The target is an MBL fold metallo-hydrolase from Bacillota.

Target sequence: MRIKWLGHACFKITYSDGVRVLTDPFDDNVGYKIPSVEADIVTVSHNHYDHNFTDCIKGKFELVNKVGNFYIKDVAITGIHTYHDEVNGAKRGDNTVYVFEKEGIRVCHLGDLGHVLSDEQIKMLGKVDVLLIPVGGTYTVNSDEAFEIVNKIKPGIVIPMHYKTPALKMNLDEVDKFLKYFNRVEKLKSQVVEINNENLNNTETLVYVLNYE

Starting minibinder sequence: LDSIELFLEGGLLVFEVRDGDDSFQMPFTPAELPGAADAVLARLPEPFERYRALTERRLRRHVRLDMAYLAMERR

Modelled complex:
Amino acid sequence: MRIKWLGHACFKITYSDGVRVLTDPFDDNVGYKIPSVEADIVTVSHNHYDHNFTDCIKGKFELVNKVGNFYIKDVAITGIHTYHDEVNGAKRGDNTVYVFEKEGIRVCHLGDLGHVLSDEQIKMLGKVDVLLIPVGGTYTVNSDEAFEIVNKIKPGIVIPMHYKTPALKMNLDEVDKFLKYFNRVEKLKSQVVEINNENLNNTETLVYVLNYE
Amino acid sequence: LDSIELFLEGGLLVFEVRDGDDSFQMPFTPAELPGAADAVLARLPEPFERYRALTERRLRRHVRLDMAYLAMERR
Repeated sequence: MRIKWLGHACFKITYSDGVRVLTDPFDDNVGYKIPSVEADIVTVSHNHYDHNFTDCIKGKFELVNKVGNFYIKDVAITGIHTYHDEVNGAKRGDNTVYVFEKEGIRVCHLGDLGHVLSDEQIKMLGKVDVLLIPVGGTYTVNSDEAFEIVNKIKPGIVIPMHYKTPALKMNLDEVDKFLKYFNRVEKLKSQVVEINNENLNNTETLVYVLNYE
Repeated sequence: LDSIELFLEGGLLVFEVRDGDDSFQMPFTPAELPGAADAVLARLPEPFERYRALTERRLRRHVRLDMAYLAMERR
């Protein structure tokens, strides 16, 4: 399977049979160029009233924006309720964590998670092979909190997201504040990483830093 | 088959199955969740009969996950 970073919290997961999952398509306000993409499944971790993100997605797709369980084109999707803040949604509302399972690989997208997960929430995630995690602070968990989450989940692979880049208009922490916690970091020159048994067979968490363009 | 879903909406757990223009929904209260799979399978309409085995497997798993989720939220 392949994971492509399109910026911020937006990833395209492409499975070997050609099924495409697109996560958290962003609005015009974040600073990234809105991609013109096709997807079969689109997930939205929290309510954004942005009319522009649906315009970037070509063709027919299934929208998943709710808590629950979904089985679509052989992708098993679990949505787990969390908060976009540390005060039970009082500041920034709700956030849904999505776990995708297909091809024996479990990918977890934390969305704009605002707090460290409880032990019970960690159990609800199950095994996580690839973790897509916000690290930028301010509106989400910061680098210290993100490292604590990684230690609880113990994923094989971590891909940081939702952090300061040259394209991003808002002030967030740079990814290096997060990367300092890890012994195995690969800064790729590509937007795309191939996920297979070779890079999932880790005794120690492997961090991939993707390009957004 | 387009989808098999069991999701939270408006305090209910909503089962939905879709295939093209065909769809079938059944809402459940949290109290009804343990029996939801049997209730759906007893009422599964003809367009979805060819998907009965798949629907049963996915729905029973979805029910277990949602029961664990609801137990977590009550604590």

All structures and outcomes described here come from computation, and none has been measured in the laboratory.

In trial 1, the binder substitution E5S probably leaves the binder holding the target far more tightly. E5, on the first strand, lies against target F70 and close to the like charge of target E62. Serine keeps the F70 contact without the charge, which suggests that the gain comes from relieving repulsion. This variant becomes the working design.

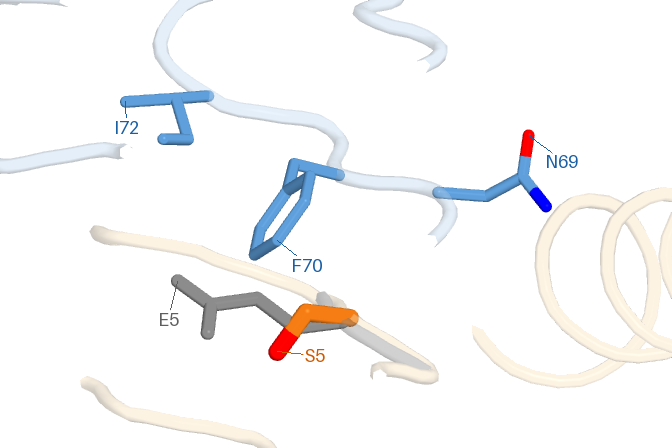
E5S is shown with the old side chain in gray, the new one in orange, and target N69, F70 and I72 in blue. Here and below, any dashes link polar atoms that lie close in one sampled model; the discussion ignores those that don't recur across predictions.

R61L, in trial 2, is worth a look because it hardly moves predicted binding. R61, on the binder's second helix, forms a salt bridge with target E101 but also sits near the positive charge of target R106. Leucine makes no lasting contact, so the lost attraction and the lost repulsion may cancel. R61 is retained.

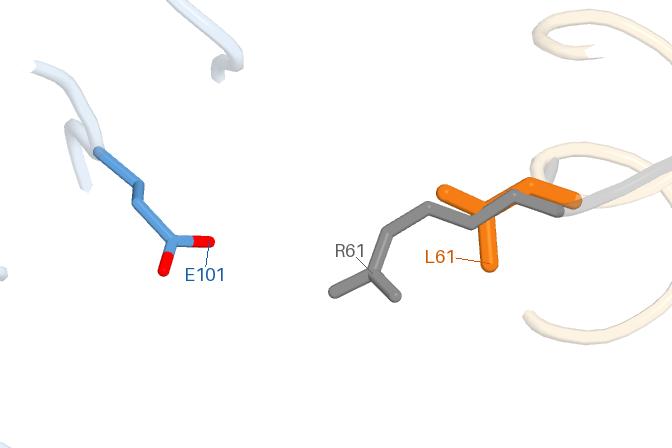
R61L is shown with target E101.

In trial 3, R58V and R64F, placed together in the working design, favorably shift predicted binding. On the second helix, V58 rests against target Y71 as the arginine did. R64 had no stable contact, whereas F64 meets target N69 and F70 and makes a backbone hydrogen bond to N69. The pose changes, bringing binder M67 onto target T78 and I80 and binder D2 against target E62, while binder H62 and L65 leave target N69. Added nonpolar contact may explain the gain, but neither substitution is tested alone. Both are carried forward.

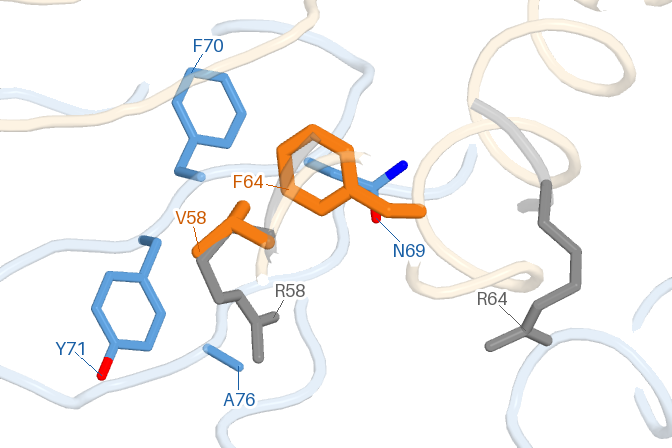
R58V and R64F are shown with target N69, F70, Y71 and A76.

In trial 4, the R57Y variant's affinity probably stays level with that of the working design. This helix position is peripheral: arginine grazes target Y71, and tyrosine only brushes target E101. The binder moves, and its R61 gains a hydrogen bond to target T78 while its F64 loses target N69. The substitution is not kept.

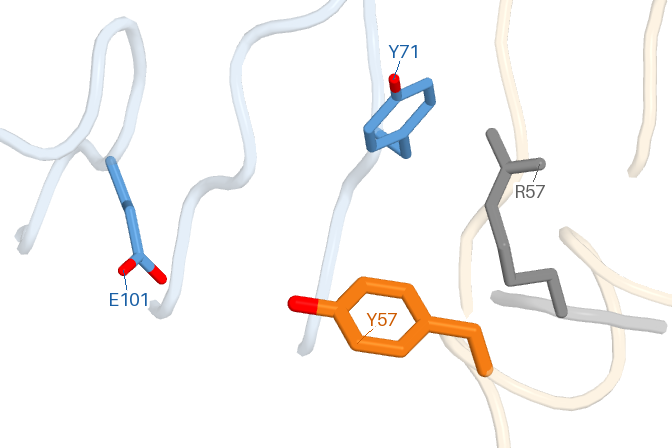
R57Y is shown with target Y71 and E101.

F7Y, in trial 5, probably leaves binding about as tight as before. Either ring at this first-strand position lies against target K66 and F70, and the added hydroxyl finds no evident partner. The pose shifts and the salt bridge from binder R61 to target E101 disappears, with no clear net cost. F7 stays.

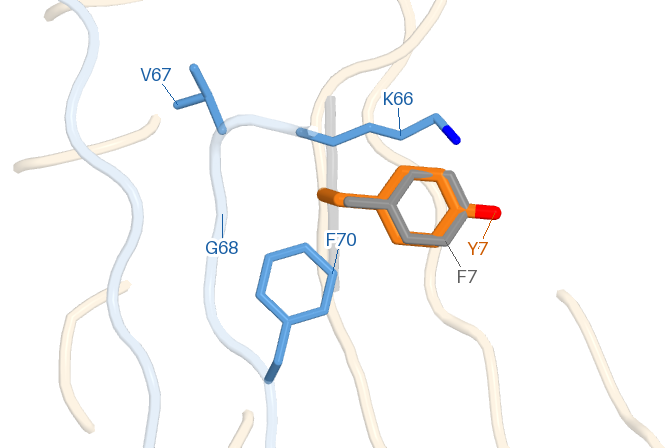
F7Y is shown with target K66, V67, G68 and F70.

Trial 6 examines L70F, which has little effect on computed binding. L70, late in the second helix, contacts target M124, whereas phenylalanine settles on no target residue. Binder R74 also loses target Q121, so these outlying contacts appear to contribute little. The working design keeps L70.

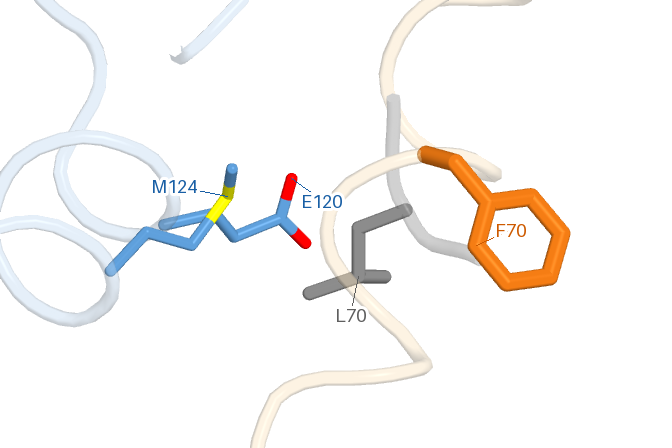
L70F is shown with target E120 and M124.

In trial 7, introducing L54F and L70Q into the working design shifts predicted binding unfavorably. Both helix positions keep their partners, target Y71 for position 54 and target M124 for position 70. Binder D2, R61 and R74 lose contacts, but the same losses occur in earlier neutral trials. The contacts therefore do not explain the decline, which cannot be assigned to either substitution. Neither is kept.

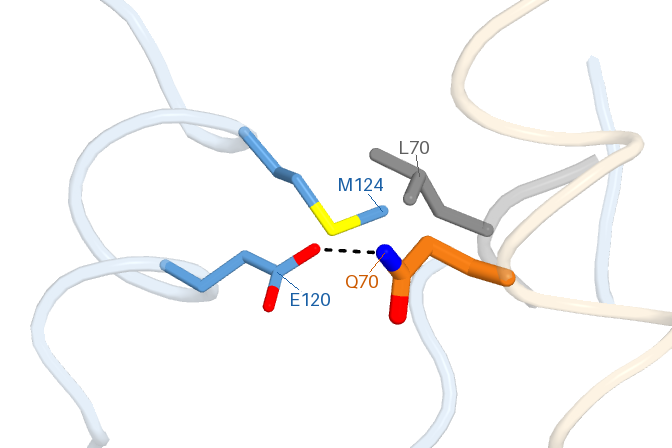
L70Q is shown with target E120 and M124.

The affinity of the variant carrying F7I and L65Q, in trial 8, probably sinks below that of the working design. Isoleucine on the strand still touches target K66 and F70, and helix position 65 has no persistent contact before or after. Binder M67 moves from target T78 and I80 to G68, and binder F64 loses its hydrogen bond to target N69. Removing the aromatic ring or making the helix more polar could be responsible, but the pair does not separate these possibilities. Both substitutions are dropped.

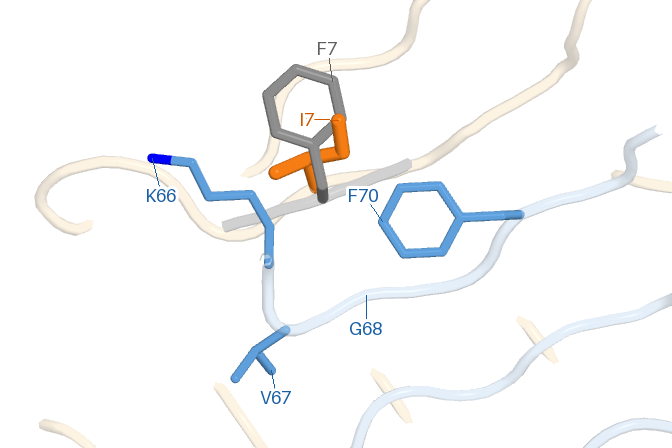
F7I is shown with target K66, V67, G68 and F70.

In trial 9, M67S and R75N probably leave the binder attached about as tightly. M67, on the second helix, lies across target T78, I80 and M124, while serine only just reaches M124. The binder's terminal residue skims target H81 as either arginine or asparagine. The methionine contacts thus seem dispensable, unless the two changes offset each other. The working design is unchanged.

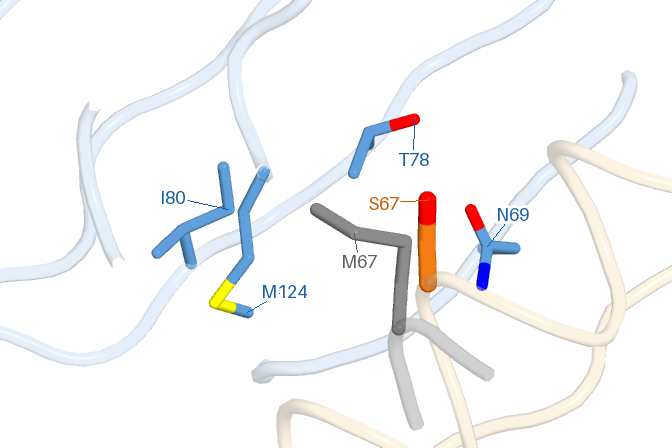
M67S is shown with target N69, T78, I80 and M124.

I4T, in trial 10, merits attention because it impairs predicted binding. Both residues make the same backbone hydrogen bond from the first strand to target Y71. Contacts are lost elsewhere, including those of binder F64 with target N69 and binder M67 with target T78. Threonine is branched like isoleucine but smaller and more polar, so a hydrophobic side chain may help to seat this strand. I4 is retained.

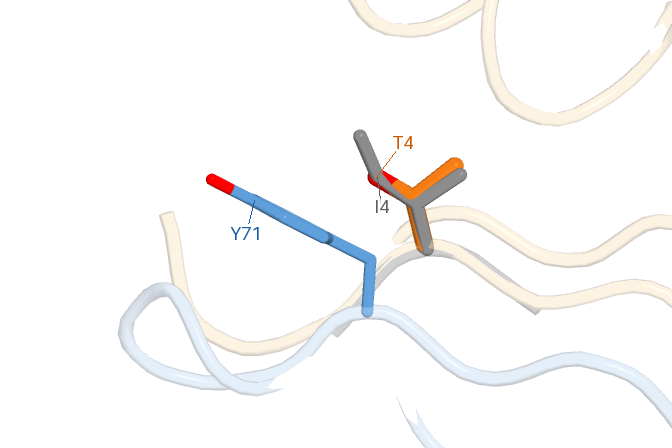
I4T is shown with target Y71.

In trial 11, L8V, when placed in the working design, leaves modelled binding about where it was. Leucine and valine at this strand position both pair with the backbone of target V67 and rest against that residue. The shorter hydrophobic side chain appears sufficient but offers no advantage, and L8 stays.

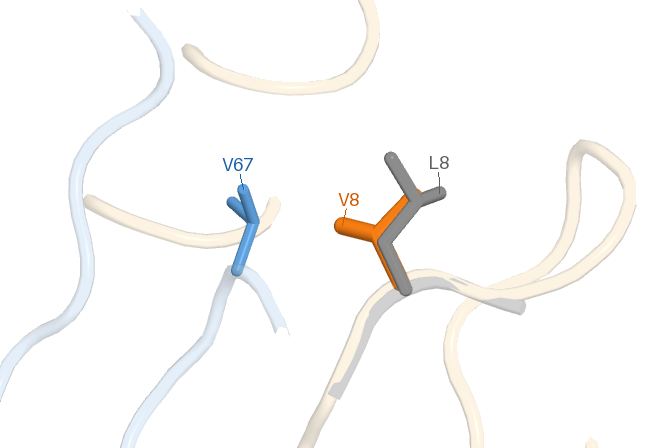
L8V is shown with target V67.

The R57I variant's affinity, in trial 12, is expected to remain close to that of the working design. Arginine's faint contact with target Y71 disappears and the pose shifts, giving binder R74 a hydrogen bond to target H81 while binder R61 loses target E101. Together with R57Y, this suggests that position 57 matters little to the interface. Isoleucine is not adopted.

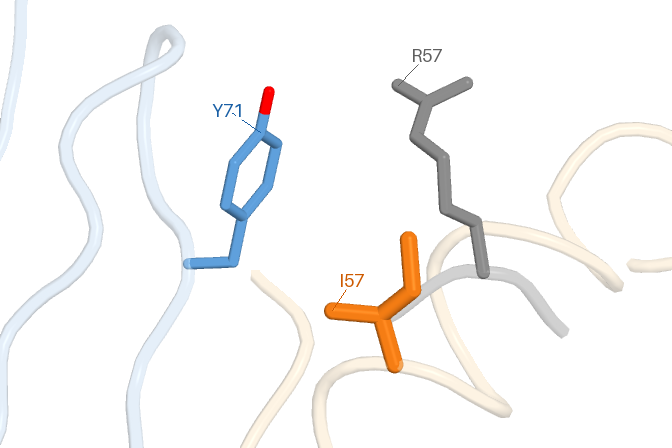
R57I is shown with target Y71.

In trial 13, E9K probably loosens the binder's hold on the target. E9, on the first strand, forms a salt bridge with target K66, whereas lysine has no regular partner. The other contacts that vanish are also lost in neutral trials, so the likeliest cause is the charge reversal beside a positive target residue. E9 is kept.

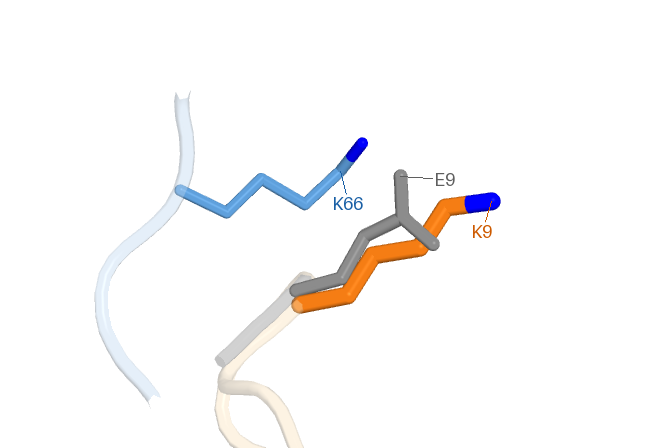
E9K is shown with target K66.

I4K, in trial 14, is of interest because it greatly impairs predicted binding. Lysine preserves the backbone hydrogen bond with target Y71 and adds a contact with that residue, but binder L54 and V58 both lose their hold on it. A long, charged side chain may disrupt the nonpolar grouping of strand and helix around the tyrosine. I4 again stays.

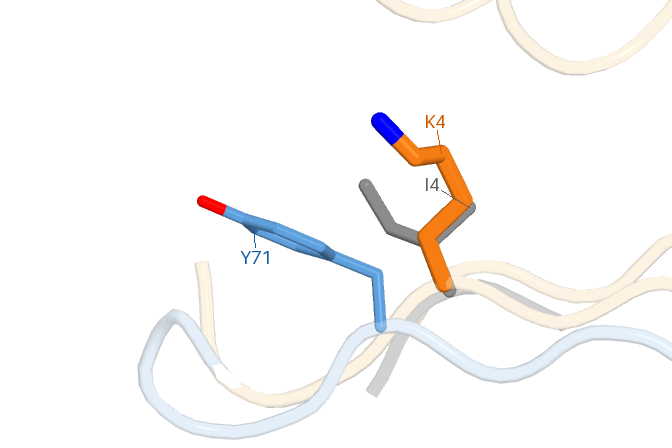
I4K is shown with target Y71.

In trial 15, adding D2E and I4E to the working design shifts computed binding sharply for the worse. On the first strand, D2 forms a salt bridge with target K60 and touches target E62, while E2 retains only the unfavorable proximity to E62's charge. E4 keeps the backbone bond to target Y71, but the pose changes and binder V58 leaves that tyrosine. The result fits a hydrophobic preference at position 4, although the lost salt bridge may also contribute. Neither substitution is carried forward.

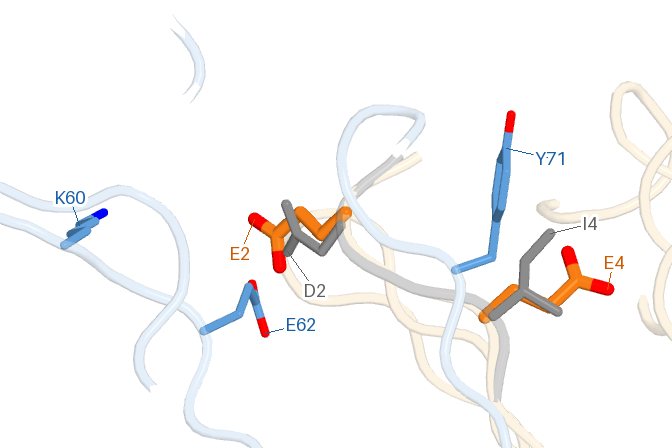
D2E and I4E are shown with target K60, E62 and Y71.

In trial 16, the D66M variant's affinity probably rises far above that of the working design. D66, on the second helix, has no stable contact, and methionine only lightly touches target G68 and N69. The binder repositions, returning its H62 to target N69 and F70 and its L65 to N69, while its F64 gives up N69. Methionine's own contacts seem too slight to explain the gain, but replacing an unpaired charge with a nonpolar, helix-favoring residue may let the helix sit better. The substitution is kept.

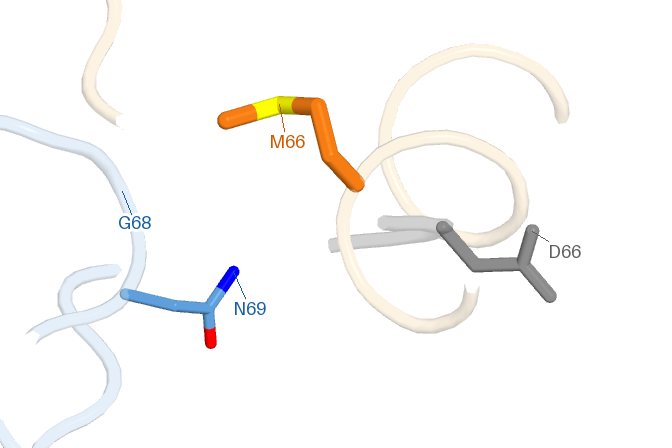
D66M is shown with target G68 and N69.

The best design overall carries E5S, R58V, R64F and D66M. It is predicted to bind far better than the starting design, and its interface is modelled with confidence.

Final sequence: LDSISLFLEGGLLVFEVRDGDDSFQMPFTPAELPGAADAVLARLPEPFERYRALTERVLRRHVFLMMAYLAMERR

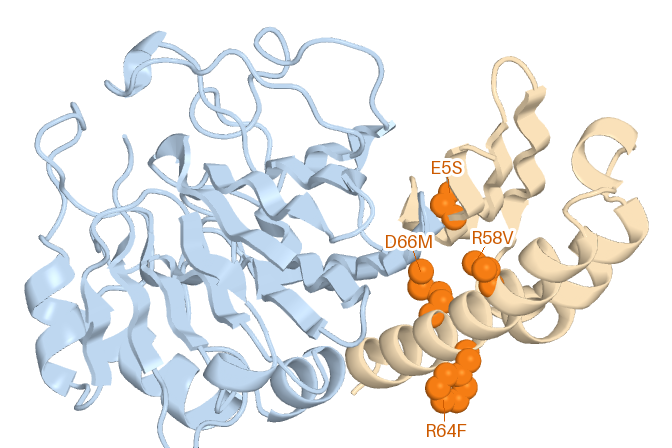
The final complex is shown with the target in pale blue, the binder in pale orange, and the side chains that differ from the start as orange spheres.

Against this target, the predictions favor a binder strand whose positions 4, 6 and 8 pair with the backbone of target Y71, N69 and V67. Position 4 does best with hydrophobic isoleucine, position 8 accepts leucine or valine, and position 7 accepts phenylalanine or tyrosine against target K66 and F70. Charges should complement the target, with a small neutral residue at position 5 near target E62 and an acidic one at position 9 beside target K66. Binder R18 also pairs with target E62, though it is not varied.

On the second helix, the predictions favor V58 and F64 as a pair, and methionine over aspartate at position 66. In the final model, binder V58, H62 and L65 cover target N69 to Y71, while binder Y69 and M72 reach the patch around target M124. The single substitutions tried at positions 57, 61 and 70 make little difference. The features to avoid are a polar or charged side chain at position 4, a negative charge at position 5 or 66, and a positive charge at position 9.